Engineer: The surface this antibody Fv covers is a patch of strands and loops, mixing charged and hydrophobic side chains, on a ferrous iron transporter FeoA-like domain-containing protein from a Planctomycetota bacterium.

The target is: MSPSEPSLATLALNHRGIVREVVGNGAAADRLRELGLTRGTSVELLRQAPFGGPMIFSLRGYQLCLRPTEAAKVLVGLSTSPQ

The starting design is: VH: EVQLQESGPSLVKPSQTLSLTCSVTGDSVTRDEYSWIRKFPGNKLEYMGYIISDGSTYYHPSLKSRISITRDTSKNQHYLQLSSVTTEDTATYYCANDSLDYWGEGTLVTVSA VL: DIVLTQSPATLSVTPGDSVSLSCRASQSISSFLHWYQQKSHESPRLLIKYAKRSASGIPSRFSGSGSGTDFTLSINSVETEDFGMYFCQQDYYEPETFGGGTKLEIK

Backbone model:
Amino acid sequence: MSPSEPSLATLALNHRGIVREVVGNGAAADRLRELGLTRGTSVELLRQAPFGGPMIFSLRGYQLCLRPTEAAKVLVGLSTSPQ
Amino acid sequence: EVQLQESGPSLVKPSQTLSLTCSVTGDSVTRDEYSWIRKFPGNKLEYMGYIISDGSTYYHPSLKSRISITRDTSKNQHYLQLSSVTTEDTATYYCANDSLDYWGEGTLVTVSA
Amino acid sequence: DIVLTQSPATLSVTPGDSVSLSCRASQSISSFLHWYQQKSHESPRLLIKYAKRSASGIPSRFSGSGSGTDFTLSINSVETEDFGMYFCQQDYYEPETFGGGTKLEIK
Repeated sequence: MSPSEPSLATLALNHRGIVREVVGNGAAADRLRELGLTRGTSVELLRQAPFGGPMIFSLRGYQLCLRPTEAAKVLVGLSTSPQ
Repeated sequence: EVQLQESGPSLVKPSQTLSLTCSVTGDSVTRDEYSWIRKFPGNKLEYMGYIISDGSTYYHPSLKSRISITRDTSKNQHYLQLSSVTTEDTATYYCANDSLDYWGEGTLVTVSA
Repeated sequence: DIVLTQSPATLSVTPGDSVSLSCRASQSISSFLHWYQQKSHESPRLLIKYAKRSASGIPSRFSGSGSGTDFTLSINSVETEDFGMYFCQQDYYEPETFGGGTKLEIK
């Protein structure tokens, strides 16, 4: 299996990612895009339920609950390079 | 299938504002997330900035004081303005979708006295 | 800013040759490296996303590899339509940046 690219599922608590792509072309991926997970959107991980449970993200002035498998479809980059 | 087309003047005098329009057709998703890129003589590409669905923009730091990207969703158009141009702004200007897999044909803008 | 260094600057080949084009990033960009082709008088065309994923409609002779800082675009058995410029681009860090390009030309 190839290593996973950085995604919302790999964010550390209270860290931000910048959406680069929602992977996939099915209805699930389209729904994620409609929820505001579009390229350039800043997203922060606020909470992670234990045992692989839901993740709570902050974006666009609201909170969004995703399961880790959904969050893994959302590839993220960073806003600035480290020094 | 998305098609993009740039339009605007091909010649701009130094100190003026360069203004370009990108017209979008065929985008059934109707997302207003587009980028501007320019290609200098010598084949150097520069990512200028983008606008996303909520109207937020990102601009390359070197251009931030001179650039404005806006849109009119009712016309499926978005716009680039670059103020205080110099001859170093001579380039072919492209608009593209957010993932850069659809590009316009490009328009050469020459900045010359 | 992330600097992407492409080498060689120019690559002269005969159709049928297999070639590799290099892109090196000034610091790790994970797999967020994308490859574009631009032929004379045409707009850039996306070839490869995320180092290894072929874009829709791209011939199988194009493939990508690498992660972190070192990336390679491979063209297996170059065809006459492949001559032109090749650019790498990263979007892991803002600002998004392009490499300086490799010109693929007929020997």

Analyst: All structures and binding outcomes here come from computed models of the complex, not from measurements. Numbering is sequential along each chain. Binder residues are marked heavy or light, and the others belong to the target.

Engineer: The first candidate combines light Phe32 to Ile, light Tyr50 to Glu, light Tyr93 to Leu and light Glu96 to Leu. What happens?

Analyst: The modelled interaction gets far weaker. In the starting design, light Phe32 lies against Glu5, Pro6, Arg20, Leu75 and Val76, light Tyr50 hydrogen-bonds to Glu21, light Tyr93 covers the loop from Leu78 to Pro82, and light Glu96 pairs with Arg39. The candidate cannot be placed reliably. Lost rings, a lost salt bridge and an acid facing Glu21 could all contribute. The start remains the reference, the best design so far, on which each candidate is built.

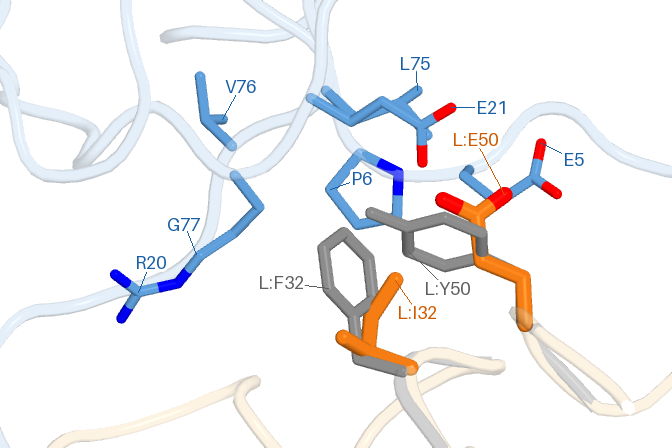
Light Phe32 to Ile and light Tyr50 to Glu are overlaid on the earlier pose near Pro6, Glu21 and Leu75, with old side chains gray, new ones orange and target residues blue. Throughout, dashed lines are the polar contacts of just the one model drawn; only those that persist from model to model count as bonds in the text.

Engineer: What about light Tyr92 to Trp?

Analyst: It is predicted to bind much more weakly. The tyrosine rests against Pro6, Gly77 and Leu78, with a hydrogen bond between its backbone and that of Leu78. Tryptophan yields no trustworthy pose, perhaps because its larger ring does not fit there.

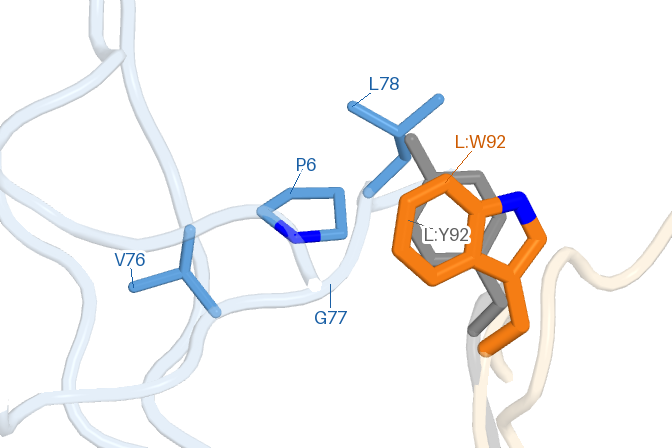
Light Tyr92 to Trp is shown with Pro6, Gly77 and Leu78.

Engineer: And heavy Asp98 to Asn?

Analyst: That is superior by the score and becomes the reference. The aspartate leans on Arg39 without a salt bridge. Asparagine keeps the contact and adds a backbone hydrogen bond, so the charge seems unnecessary. Elsewhere, light Ser31 gains a hydrogen bond to Glu5, and light Glu96 a salt bridge with Arg20.

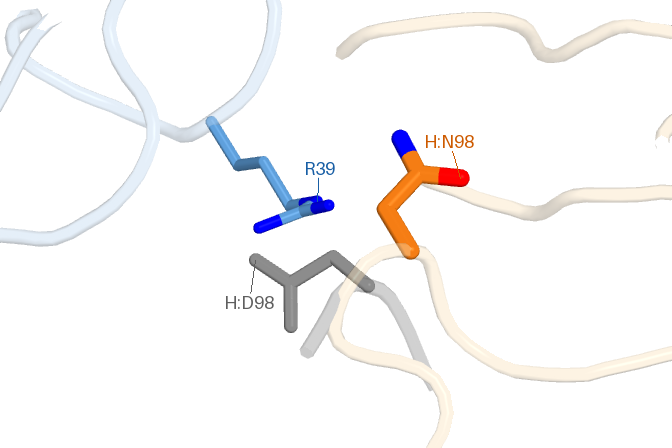
Heavy Asp98 to Asn is shown beside Arg39.

Engineer: How does light Tyr92 to Phe fare?

Analyst: The modelled interaction is about unchanged, so the reference keeps tyrosine. Phenylalanine preserves the packing on Pro6, Gly77 and Leu78 and the backbone bond, suggesting that the hydroxyl adds little.

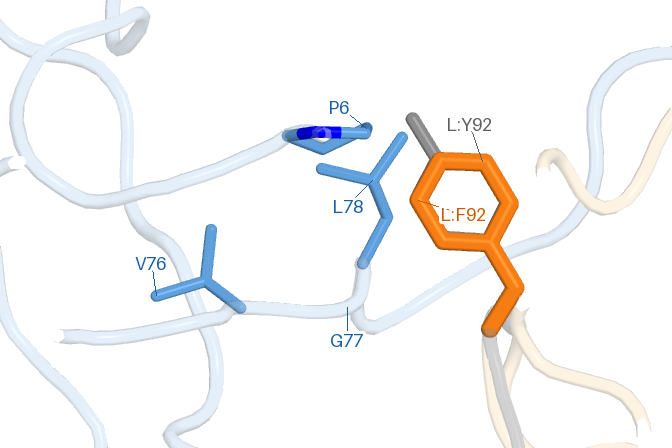
Light Tyr92 to Phe appears with Pro6, Gly77 and Leu78.

Engineer: What does light Asp91 to Tyr do?

Analyst: It is predicted to destabilize the complex greatly. Tyrosine retains the packing and backbone hydrogen bond with Arg20 but cannot replace the salt bridge to Arg39. Other losses include the backbone bond from light Glu94 to Leu78. Heavy Tyr47 and heavy Tyr50 pick up contacts with Arg39, apparently a poor substitute for an opposite charge.

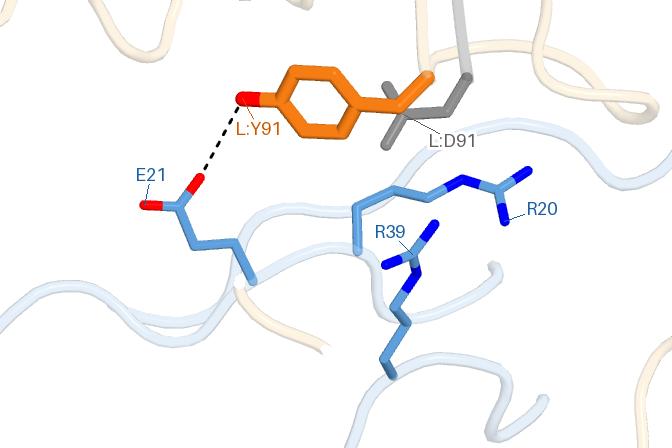
Light Asp91 to Tyr is drawn with Arg20, Glu21 and Arg39.

Engineer: And light Lys52 to His?

Analyst: It is about level by the score and is not kept. Neither side chain touches the target consistently, which probably explains the indifference.

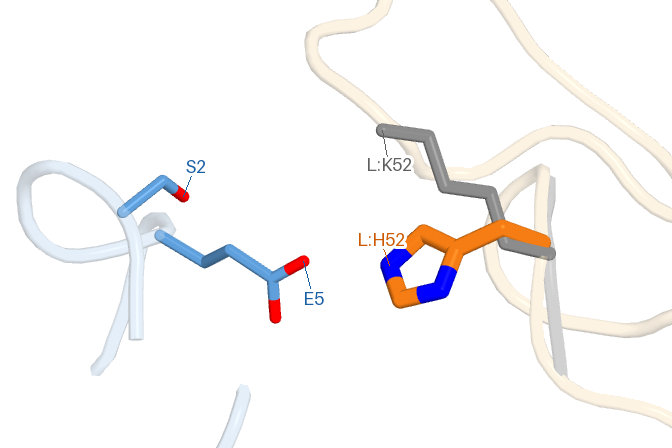
Light Lys52 to His is shown with Ser2 and Glu5.

Engineer: What comes of light Glu94 to Tyr?

Analyst: The modelled interaction gets weaker. The backbone bond to Leu78 survives, but the salt bridge to Arg20 goes, as do those from light Glu96 to Arg39 and light Arg53 to Glu5. The ring finds no packing in return, so an acid seems better suited here.

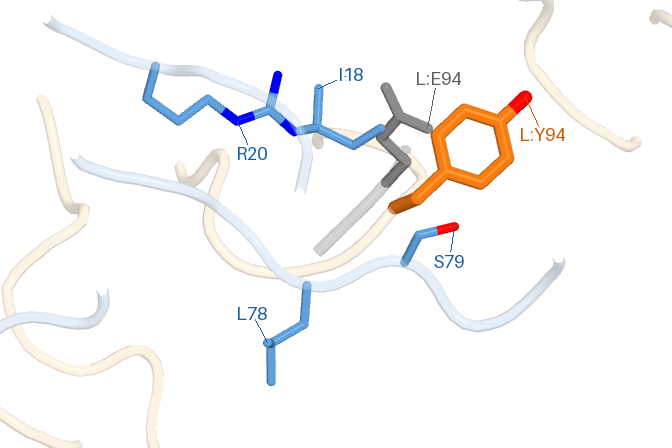
Light Glu94 to Tyr appears among Ile18, Arg20, Leu78 and Ser79.

Engineer: Suppose we combine heavy Ile52 to His, heavy Asn98 to Ser, light Phe32 to Leu and light Tyr92 to Leu.

Analyst: That candidate is far inferior by the score. In the reference, heavy Ile52 touches Gly40, heavy Asn98 bonds to Arg39, and both light-chain rings lie against Pro6. No dependable pose emerges afterward. Leucines may cover that surface less well than flat rings, but no mutation can be singled out.

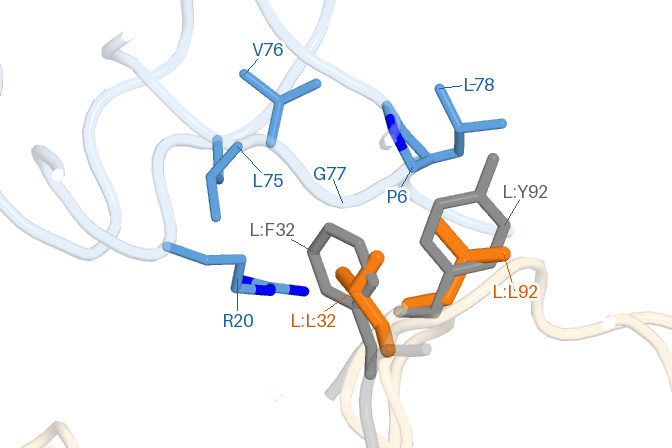
Light Tyr92 to Leu and light Phe32 to Leu are shown with Pro6, Arg20 and Leu75 through Leu78.

Engineer: How about light Ser31 to Ala, light Phe32 to Tyr, light Tyr92 to Gln and light Glu94 to Asp?

Analyst: Predicted binding is much weaker. Alanine gives up the hydrogen bond to Glu5, and glutamine keeps the backbone bond to Leu78 but none of the ring's packing. Light Arg53 also loses its bridge to Glu5. Light Tyr32 leaves Leu75 while gaining hydrogen bonds to the backbones of Pro6 and Val76, and light Asp94 still pairs with Arg20. The losses seem to outweigh the new polar contacts, though their shares are unknown.

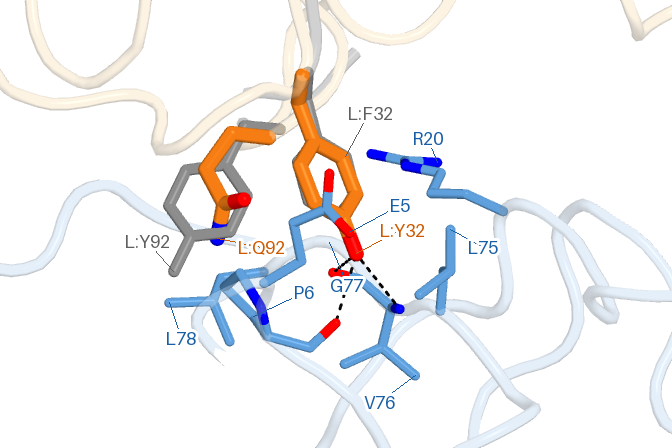
Light Phe32 to Tyr and light Tyr92 to Gln are drawn with Pro6, Val76 and Leu78.

Engineer: And heavy Tyr50 to Asn, heavy Asp54 to Tyr, light Phe32 to Met and light Tyr50 to Gln?

Analyst: Together they are predicted to destabilize the complex severely. Heavy Asn50 loses touch with Gly40, and heavy Tyr54 meets Arg60 without the former salt bridge. Light Met32 no longer reaches Leu75 or Val76, while light Gln50 keeps the hydrogen bond to Glu21 but stops packing on it. Light Glu94 also loses its bridge to Arg20. Thinner packing and lost charge pairs plausibly act together, despite some gains elsewhere.

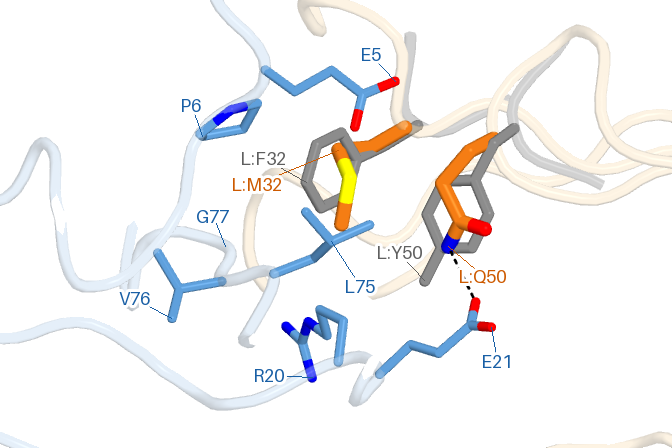
Light Phe32 to Met and light Tyr50 to Gln appear with Pro6, Arg20, Glu21 and Leu75.

Engineer: What happens with light Tyr50 to Phe?

Analyst: This candidate is predicted to bind more tightly, and the mutation joins heavy Asn98 in the reference. The ring still lies against Glu21 and Leu75, but the hydrogen bond to Glu21 disappears, and heavy Asp54 stops packing on Arg60. Those contacts do not explain the gain. Possibly the hydroxyl's bond does not repay the cost of removing it from water.

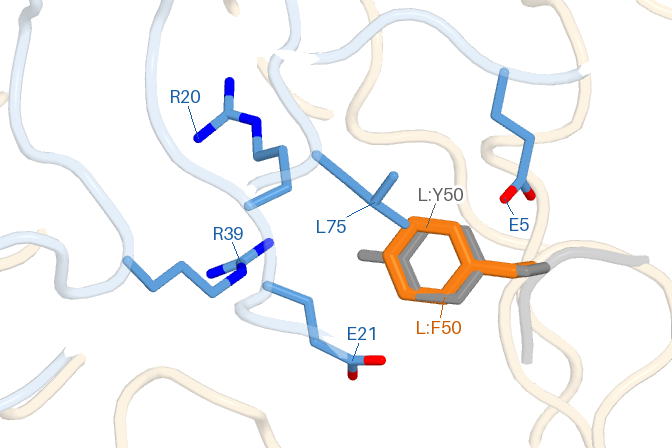
Light Tyr50 to Phe is shown with Glu21, Arg39 and Leu75.

Engineer: What of light Lys49 to Arg, light Phe50 to Tyr, light Tyr92 to Gln and light Tyr93 to Leu?

Analyst: The set is inferior by the score. Light Lys49 pairs with Glu21, whereas the arginine loses that bridge and sits near the like-charged Arg39. Light Gln92 again sheds the ring's packing, and heavy Glu33 and heavy Ser53 lose their bonds to Arg60. Light Leu93 maintains contact with Leu78 and Thr80. Light Tyr50 packs as phenylalanine does, but reverses a favorable mutation, so several causes are possible.

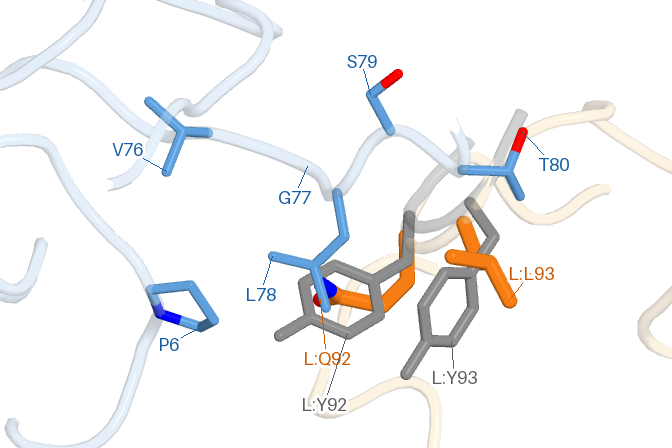
Light Tyr92 to Gln and light Tyr93 to Leu are drawn with Pro6, Leu78 and Thr80.

Engineer: How do heavy Asp32 to Gly, heavy Glu33 to Gln, light Ser31 to Asn and light Lys52 to Arg fare?

Analyst: The modelled interaction gets stronger, and all four enter the reference. Heavy Gln33 packs on Arg39, replacing the glutamate's hydrogen bond to Thr38 and salt bridge to Arg60. Light Asn31 holds Glu5 as serine does, and the other positions have no steady target contact before or after. The shift toward Arg39 is the visible change, but it cannot take the credit alone.

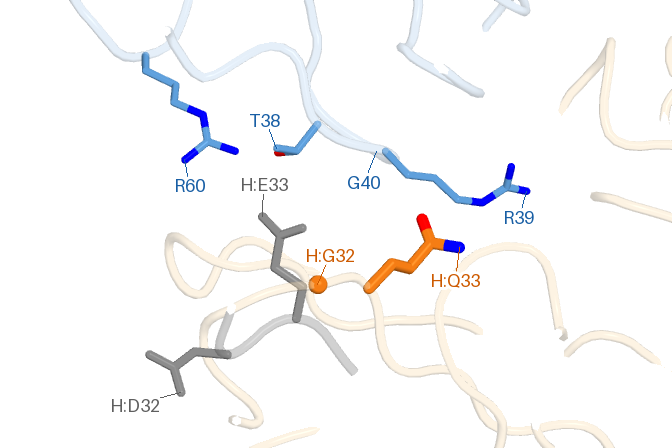
Heavy Glu33 to Gln and heavy Asp32 to Gly appear with Thr38, Arg39, Gly40 and Arg60.

Engineer: And heavy Asp54 to Glu?

Analyst: Predicted binding stays about the same, so aspartate remains. The longer glutamate rests against Arg60, which aspartate only grazes, and heavy Ser53 gains a hydrogen bond to Thr38. These additions apparently count for little.

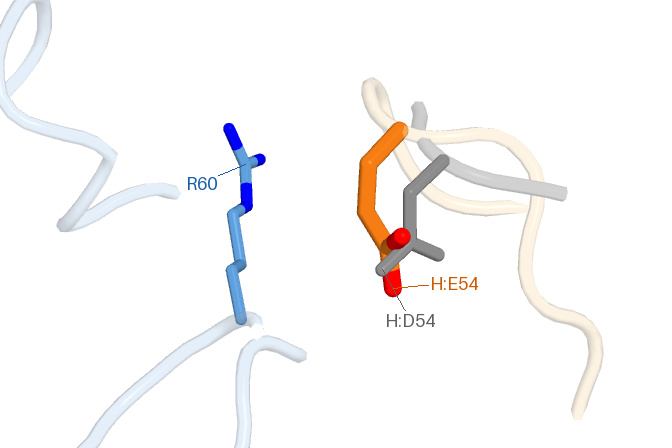
Heavy Asp54 to Glu is shown beside Arg60.

Engineer: What does light Tyr92 to Phe do in this reference?

Analyst: It is again roughly even by the score and is not adopted. Contacts with Pro6, Gly77 and Leu78 all persist, supporting the idea that the ring matters more than its hydroxyl.

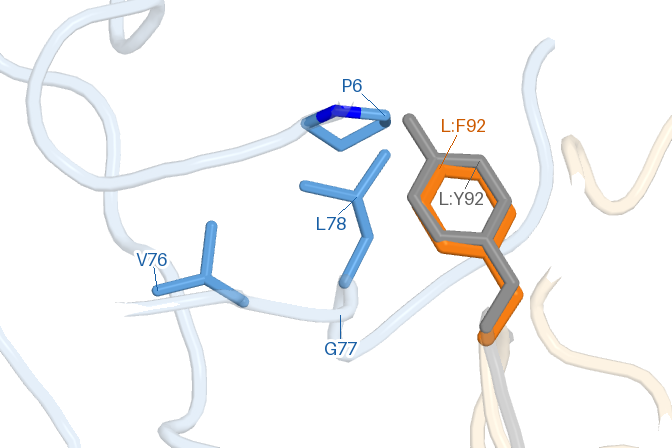
Light Tyr92 to Phe is drawn with Pro6 and Val76 through Leu78.

Engineer: And light Tyr93 to Asp?

Analyst: The modelled interaction becomes far weaker. Tyrosine spreads across Leu78, Thr80, Ser81 and Pro82, while the aspartate candidate has no reliable placement. A short, charged side chain probably cannot cover that loop and is costly to bury.

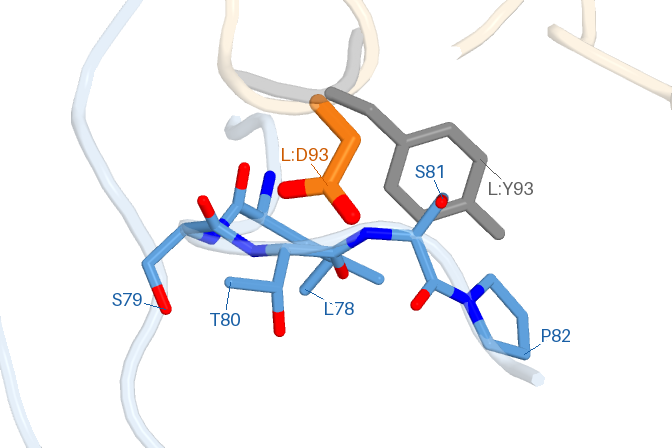
Light Tyr93 to Asp is overlaid on the earlier pose beside Leu78 through Pro82.

Engineer: Which design is best overall?

Analyst: It is the one carrying heavy Gly32, heavy Gln33, heavy Asn98, light Asn31, light Phe50 and light Arg52. It is predicted to bind far more tightly than the start, with a confidently modelled interface.

Its sequence is: VH: EVQLQESGPSLVKPSQTLSLTCSVTGDSVTRGQYSWIRKFPGNKLEYMGYIISDGSTYYHPSLKSRISITRDTSKNQHYLQLSSVTTEDTATYYCANNSLDYWGEGTLVTVSA VL: DIVLTQSPATLSVTPGDSVSLSCRASQSISNFLHWYQQKSHESPRLLIKFARRSASGIPSRFSGSGSGTDFTLSINSVETEDFGMYFCQQDYYEPETFGGGTKLEIK

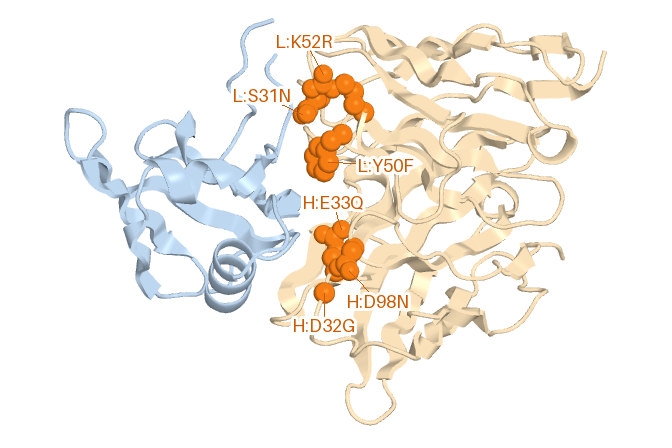
The whole final complex is shown with the target pale blue, the binder pale orange and the side chains that differ from the start as orange spheres.

Engineer: So what does this target want from a binder?

Analyst: The predictions favor aromatic rings over Pro6 and the stretch from Leu75 to Pro82. That means light Phe32, light Phe50, Tyr or Phe at light 92, and light Tyr93, although light Phe32 is only ever changed alongside other residues. They also favor acids at light 91 and light 94, facing Arg39 and Arg20. The pairings of light Glu96 with Arg39 and light Lys49 with Glu21 look useful too, on less direct evidence.

Not every neighbor of Arg39 needs a charge: neutral Asn is preferred to Asp at heavy 98, and the best design has Gln at heavy 33. Light 52 and heavy 54 appear to allow some variation. The models argue against tryptophan at light 92, aspartate at light 93, tyrosine in place of the acids at light 91 or light 94, and combinations that strip away several interface rings.